Researcher: The target is a bacterial TfoX family protein: MPAKSGFSKADPGAPAFFDDLVPEGAGIAVKPMFGHRGAFVNGTMFMGVFGDRVLVRLAEADRPKLLAEEGATHFEPMPGRRMGEYVLLPLDWIDDPSQAQPWVTRALAYARTVPPKKKPAPKTKAAPKKAPPKKKTKK

The starting nanobody, numbered sequentially along its chain, is: DVQLQESGGGLVQAGGSLRLSCAASGSLSSMIQVGWWRQAPGKEREFVARISRSGRILLADSVKGRFTISIDSAENTLALQMNRLKPEDTAVYYCFALESEEYWGQGTQVTVSS

Co-folded model of the target and the binder:
Amino acid sequence: MPAKSGFSKADPGAPAFFDDLVPEGAGIAVKPMFGHRGAFVNGTMFMGVFGDRVLVRLAEADRPKLLAEEGATHFEPMPGRRMGEYVLLPLDWIDDPSQAQPWVTRALAYARTVPPKKKPAPKTKAAPKKAPPKKKTKK
Amino acid sequence: DVQLQESGGGLVQAGGSLRLSCAASGSLSSMIQVGWWRQAPGKEREFVARISRSGRILLADSVKGRFTISIDSAENTLALQMNRLKPEDTAVYYCFALESEEYWGQGTQVTVSS
């Protein structure tokens, strides 16, 4: 059989995996989180990148179902500090994100049931997000 | 803030082809996702196609084999090539992009006559 890869063992593509999985929908935003990025709906995180893994936030009934998948694990960002609503997606699913899609759908649905967190009103008007305007020095 | 502008909509006979374009004020290849949704009269907006930043493409089942989505990085445009069009494809087609927030174009009308 022709060798197709044999080298994809070096670095997991967790940011790319995350990007492939972010659902589109009203109120969805991507923000910095854990030194990387997280997906939020109406201020509630439902999916994020931590290290070389992607995690999802699930309703209590769904957590054991995902944890039964080989390679899924609880999220414990610091020793002794488990964040119980979060489960790490199996690394093997990076090669086939369709396996993760139902769990992202469930995570989004769960996040929509959580009351929006009231945020302080910053005030000078937030600037719209946009690419850094690099220049235009020519005209 | 990303501004999106669609073009290429119009009236076409069933079985025909149409190519939609979406120009953006920010780099499309750097967005987390870019794509197309559509809304037929009296219906909810439905997904058509998207490309993620990794290059992975997803198409709705109803358009697989007929529609192709692509980015022209040099022109910074997103395209939707629509072939073998059916009256059921009649809708307003919206370009979208996800960066930190989602951005949408104004939409372009596609009408497929039988």
């Amino acid at each position: 059989m022709p060798a197709k890869s044999g080298f994809s063992k070096a670095d997991p593509g967790a940011p790319a995996f995350f990007d492939d999985l972010v659902p589109e929908g009203a109120g969805i935003a991507v923000k910095p989180m854990f030194g990387h990025r997280g997906a939020f709906v109406n201020g509630t995180m439902f999916m994020g990148v931590f290290g070389d893994r992607v995690l999802v936030r699930l309703a209590e009934a769904d957590r054991p179902k995902l944890l039964a998948e080989e390679g899924a694990t609880h999220f414990e960002p610091m020793p002794g500090r488990r964040m119980g609503e979060y489960v790490l997606l199996p690394l093997d699913w990076i090669d086939d994100p369709s396996q993760a899609q139902p769990w992202v759908t469930r995570a989004l649905a769960y996040a929509r049931t959580v009351p929006p967190k009231k945020k302080p009103a910053p005030k000078t008007k937030a600037a719209p997000k946009k690419a850094p305007p690099k220049k235009k020095t020519k005209k | 803030d990303v501004q999106l502008q669609e073009s290429g909509g119009g009236l076409v006979q069933a079985g025909g082809s149409l190519r939609l374009s979406c120009a953006a004020s920010g780099s499309l290849s750097s967005m987390i996702q870019v794509g197309w949704w559509r809304q037929a009269p009296g219906k909810e907006r439905e997904f058509v196609a998207r490309i993620s930043r990794s290059g992975r493409i997803l198409l709705a089942d109803s358009v697989k084999g007929r529609f192709t989505i692509s980015i022209d990085s040099a022109e910074n445009t997103l395209a939707l090539q629509m072939n073998r069009l059916k009256p059921e494809d009649t809708a307003v087609y919206y370009c979208f992009a996800l960066e930190s927030e989602e951005y949408w174009g104004q939409g372009t009308q596609v009408t497929v006559s039988s």

Modeller: All the structures and binding effects here come from computation, not measurement.

Researcher: What happens with tyrosine in place of the binder's Ser54, a CDR2 residue that hydrogen-bonds to target Asp20?

Modeller: The variant is predicted to bind far more weakly than the starting design, which remains the incumbent. No reliable pose emerges. Possibly the ring is too bulky to reproduce serine's close hydrogen bond.

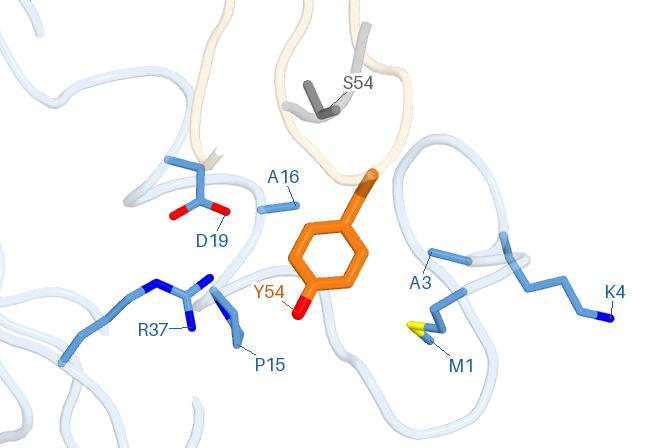
Tyrosine (orange) in place of Ser54 (gray), with target residues in blue, including Lys4, Ala16 and Asp19. Each close-up shows one of several predicted models, with close polar atoms joined by dashes; only those that persist from model to model count as bonds in the text.

Researcher: What about phenylalanine in place of Ile32, proline in place of Arg56 and phenylalanine in place of Tyr103?

Modeller: Ile32 in CDR1 rests against target Asp19 and Val30, Arg56 in CDR2 salt-bridges target Asp20 and touches Pro97, and Tyr103 in CDR3 has no lasting contact. The combination scores far below the incumbent. It cannot be placed confidently, and although losing the salt bridge may matter, no single substitution can be blamed.

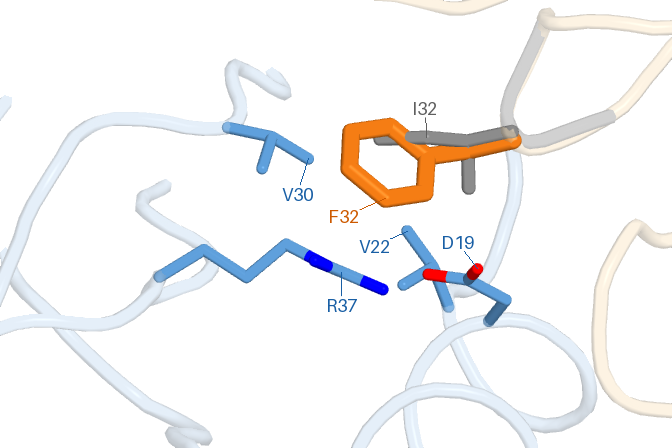
Phenylalanine in place of Ile32, overlaid on the earlier pose beside target Asp19 and Val30.

Researcher: And threonine in place of Glu102, which sits in CDR3 near target Glu24?

Modeller: That is predicted to stabilize the complex, and it carries forward. Threonine hydrogen-bonds to the backbone of target Gly25, while binder Trp37 gains a hydrogen bond to Glu24. Removing the repulsion between neighbouring negative charges probably helps.

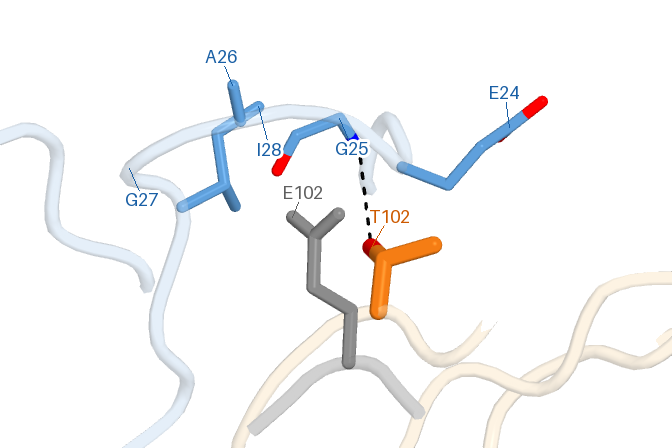
Threonine in place of Glu102, with target Glu24, Gly25 and Ile28.

Researcher: Within CDR3, how about isoleucine in place of Phe96, arginine in place of Ser100 and serine in place of Thr102?

Modeller: Phe96 leans on target Glu24, Ser100 pairs backbone to backbone with target Val30, and Thr102 holds Gly25. This variant is far inferior by the score. The first two contacts survive a shift in pose, but Ser102 only grazes the target, and binder Arg50 loses a salt bridge to Glu24. Those losses may explain the drop.

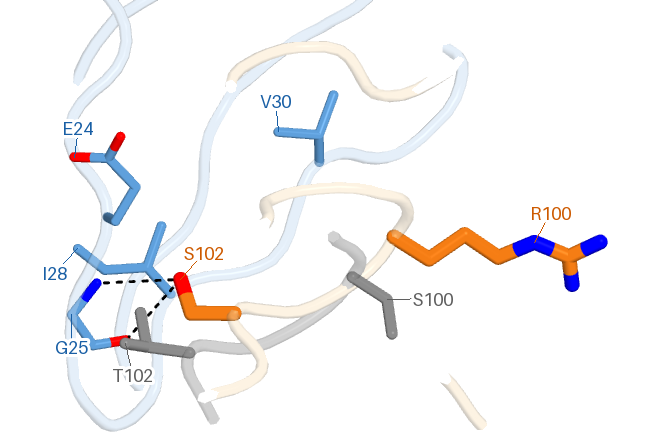
Serine in place of Thr102 and arginine in place of Ser100, with target Glu24, Gly25 and Val30.

Researcher: What does tyrosine in place of Ser100 do, given serine's backbone bond to target Val30?

Modeller: It is predicted to diminish binding. The pose moves and the bond persists, so the contacts offer no clear explanation.

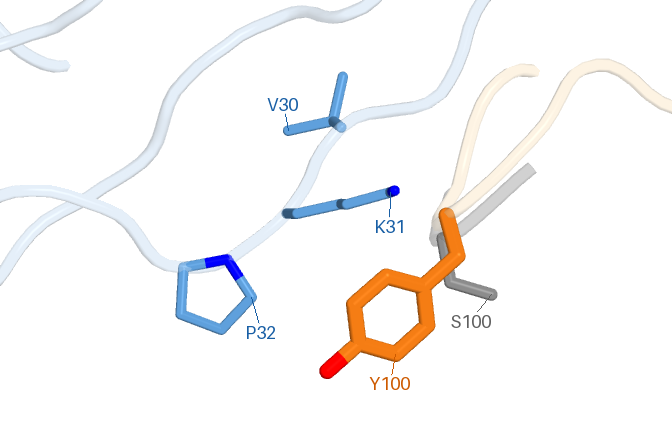
Tyrosine in place of Ser100, with target Val30, Lys31 and Pro32.

Researcher: And tyrosine in place of Arg56, which contacts target Asp20 and Pro97?

Modeller: This variant is predicted to bind more tightly and becomes the incumbent. Tyrosine lies against target Lys4, Asp20 and Pro97 and hydrogen-bonds to the Ser98 backbone. Binder Gln33 also gains a bond to the Asp20 backbone. Together these apparently outweigh the lost salt bridge.

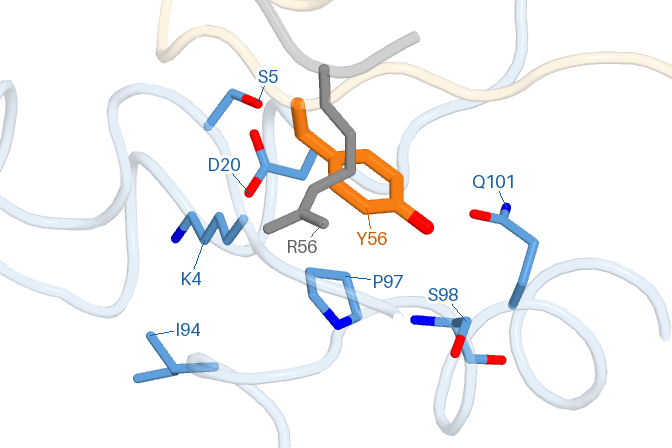
Tyrosine in place of Arg56, with target Lys4, Asp20, Pro97 and Ser98.

Researcher: Ser30 in CDR1 makes no consistent target contact. What about aspartate in its place?

Modeller: It scores about level with the incumbent and is not kept. The pose shifts, but aspartate finds no steady partner either.

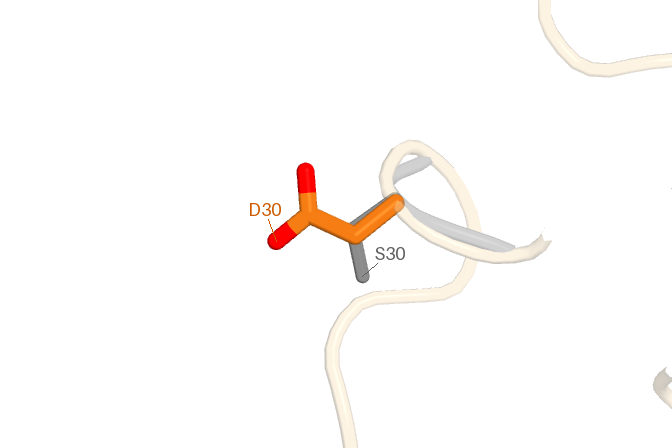
Aspartate in place of Ser30, with no target residue near enough to draw.

Researcher: How does glutamine fare in place of Thr102, the partner of target Gly25?

Modeller: It is predicted to destabilize the complex. Glutamine bonds to the backbones of target Gly25 and Ile28, and binder Leu98 reaches Val30. However, the pose shifts, and binder Gln33, Trp37 and Arg50 lose hydrogen bonds to target Asp20, Glu24 and Gln101, respectively. The longer side chain seems to gain locally at the wider interface's expense.

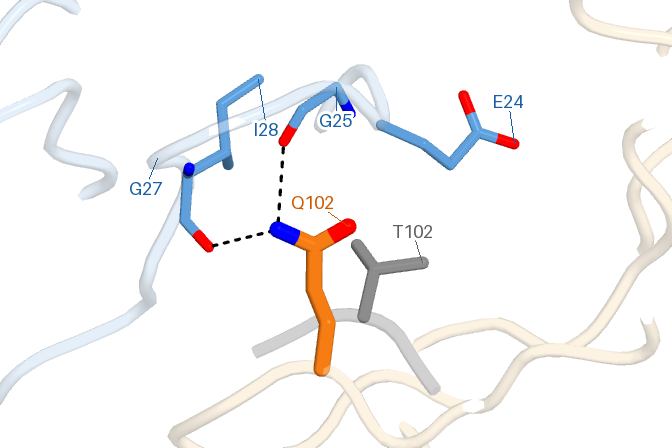
Glutamine in place of Thr102, with target Glu24, Gly25 and Ile28.

Researcher: And asparagine in place of Ser52, which nestles against target Asp20 and hydrogen-bonds to it?

Modeller: The variant scores far below the incumbent, with no dependable pose. This CDR2 position probably lacks room for a larger group, even a polar one.

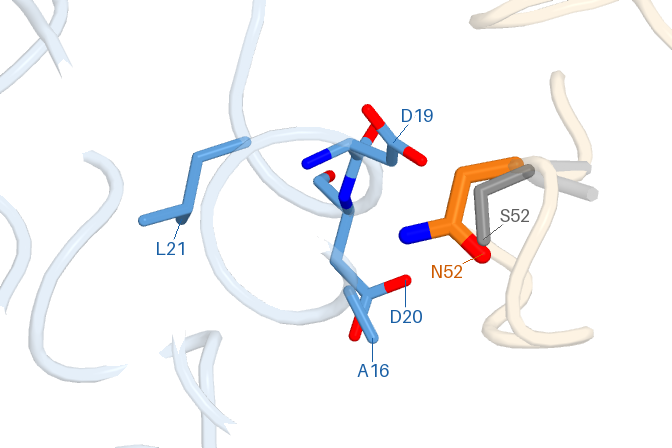
Asparagine in place of Ser52, overlaid on the earlier pose beside target Asp19 and Asp20.

Researcher: What comes of aspartate in place of Ser30, aspartate in place of Glu99 and tyrosine in place of Ser100?

Modeller: Ser30 has no steady partner, Glu99 brushes target Val30, and Ser100 bonds to its backbone. The trio is predicted to bind more weakly. Neither aspartate adds a contact. Tyr100 keeps the backbone bond and now leans on Val30, but binder Gln33 loses its bond to target Asp20, which may contribute.

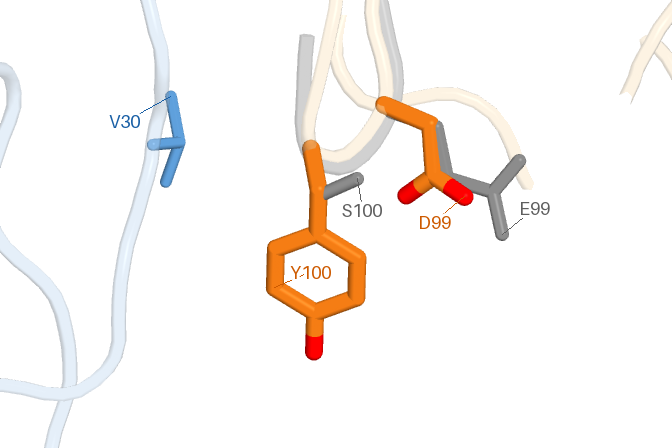
Tyrosine in place of Ser100 and aspartate in place of Glu99, with target Val30.

Researcher: Binder Tyr56 contacts target Lys4, Asp20, Pro97 and Ser98. What does leucine do in its place?

Modeller: It is inferior by the score. Leucine still touches Asp20 and Pro97 but loses Lys4 and the Ser98 hydrogen bond, suggesting that tyrosine's reach and hydroxyl matter.

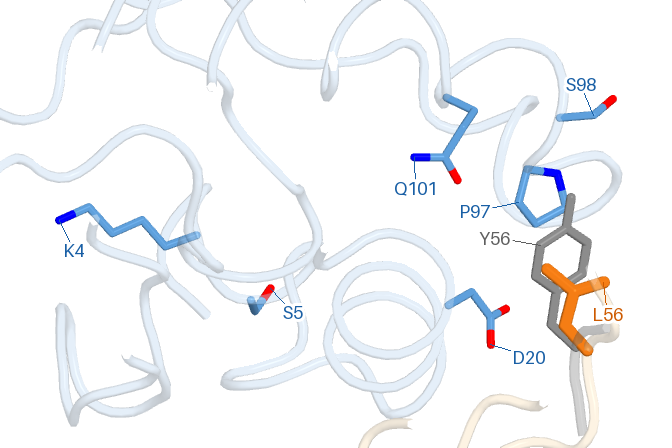
Leucine in place of Tyr56, with target Lys4, Asp20, Pro97 and Ser98.

Researcher: And aspartate in place of that same Tyr56?

Modeller: That is predicted to diminish binding sharply. There is no trustworthy pose, but a short acidic side chain would likely sacrifice packing and repel target Asp20.

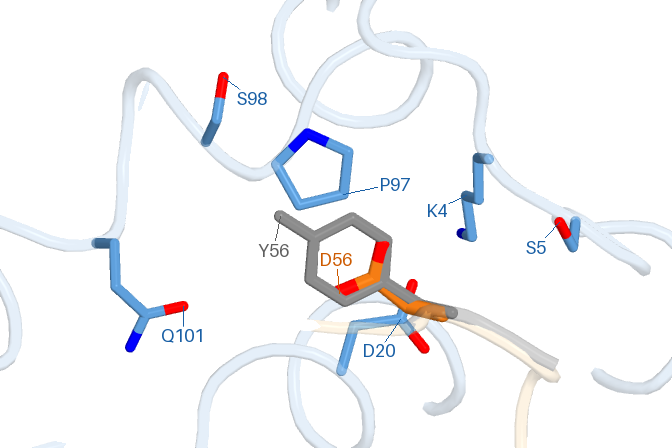
Aspartate in place of Tyr56, overlaid on the earlier pose beside target Asp20 and Pro97.

Researcher: What about tyrosine in place of Gly55, which only skims target Ser5?

Modeller: Predicted binding is essentially unchanged, so glycine stays. The ring makes no lasting contact, perhaps because it points away from the interface.

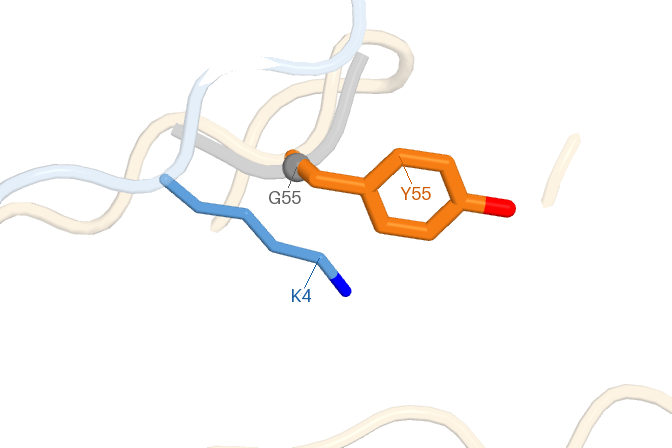
Tyrosine in place of Gly55, with target Lys4.

Researcher: How about arginine in place of Phe96, aspartate in place of Glu99 and tyrosine in place of Ser100?

Modeller: Phe96 rests on target Glu24, while Glu99 grazes target Val30 and Ser100 bonds to its backbone. This combination is predicted to boost binding, and all three substitutions carry forward. In a shifted pose, Tyr100 trades the backbone bond for packing against target Val30, Lys31, Pro32 and Arg37, and binder Phe47 meets Glu24. Binder Gln33, Trp37 and Arg50 lose hydrogen bonds to target Asp20, Glu24 and Gln101, so those bonds appear dispensable in this pose.

Asp99 still only grazes Val30, and Arg96 has no steady contact. Since the other two substitutions scored below the incumbent alongside Asp30, arginine may enable the new arrangement, but no variant isolates it.

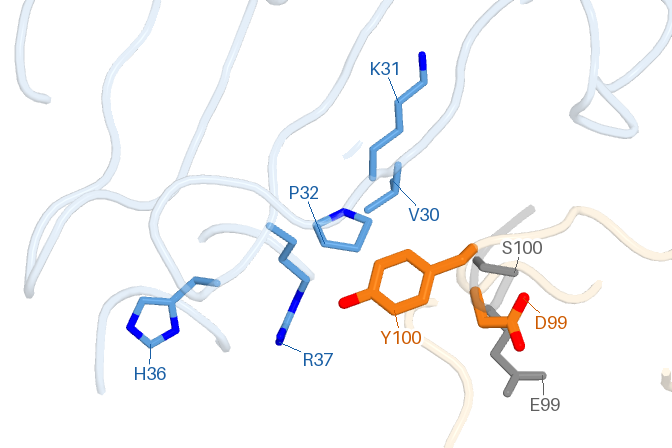
Tyrosine in place of Ser100 and aspartate in place of Glu99, with target Val30, Lys31, Pro32 and Arg37.

Researcher: And glycine in place of Ser29, a CDR1 residue with no regular target contact?

Modeller: It scores about the same as the incumbent, so serine stays. The pose moves, but the position remains unengaged.

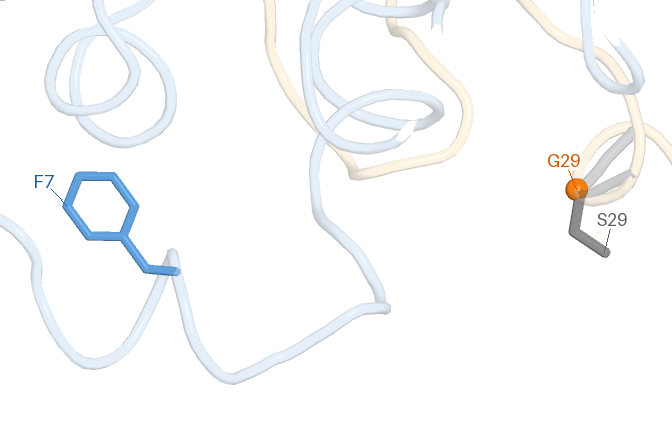
Glycine in place of Ser29, with target Phe7.

Researcher: Which design comes out best overall?

Modeller: The one carrying Tyr56, Arg96, Asp99, Tyr100 and Thr102. It has a confidently modelled interface and is predicted to bind far more tightly than the start.

Its sequence is: DVQLQESGGGLVQAGGSLRLSCAASGSLSSMIQVGWWRQAPGKEREFVARISRSGYILLADSVKGRFTISIDSAENTLALQMNRLKPEDTAVYYCRALDYETYWGQGTQVTVSS

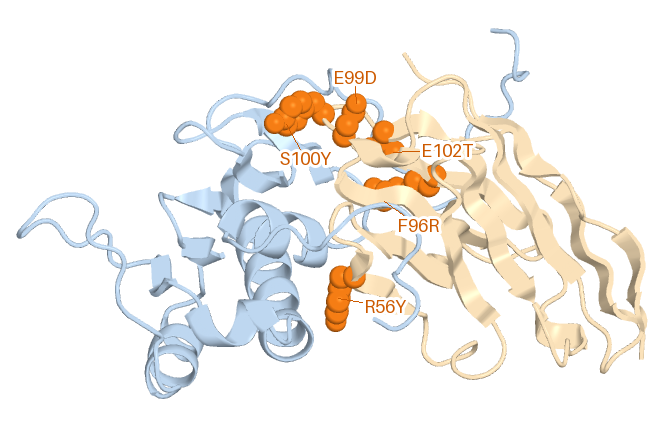
The whole final complex, with the target pale blue, the binder pale orange and the substituted side chains as orange spheres.

Researcher: What does this target want from a binder?

Modeller: The predictions favor a binder built around the target's acidic Asp19, Asp20 and Glu24. In CDR2, they favor small serines at 52 and 54 to bond with Asp20, and tyrosine at 56 to reach target Pro97 and Ser98. In CDR3, they favor compact, uncharged threonine at 102. Tyrosine at 100 covers the target's Val30 patch, but is favored only in the combination with Arg96 and Asp99.

Binder Arg50 and Arg53 supply salt bridges to Glu24 and Asp19, Gln33 bonds to the target backbone, and Ile32, Trp37, Phe47, Leu58 and Leu98 provide packing, though none is varied alone. The substitutions at 29, 30 and 55 make little difference. The predictions disfavor larger side chains at 52 and 54, acids at 56 and 102, and glutamine's extra length at 102.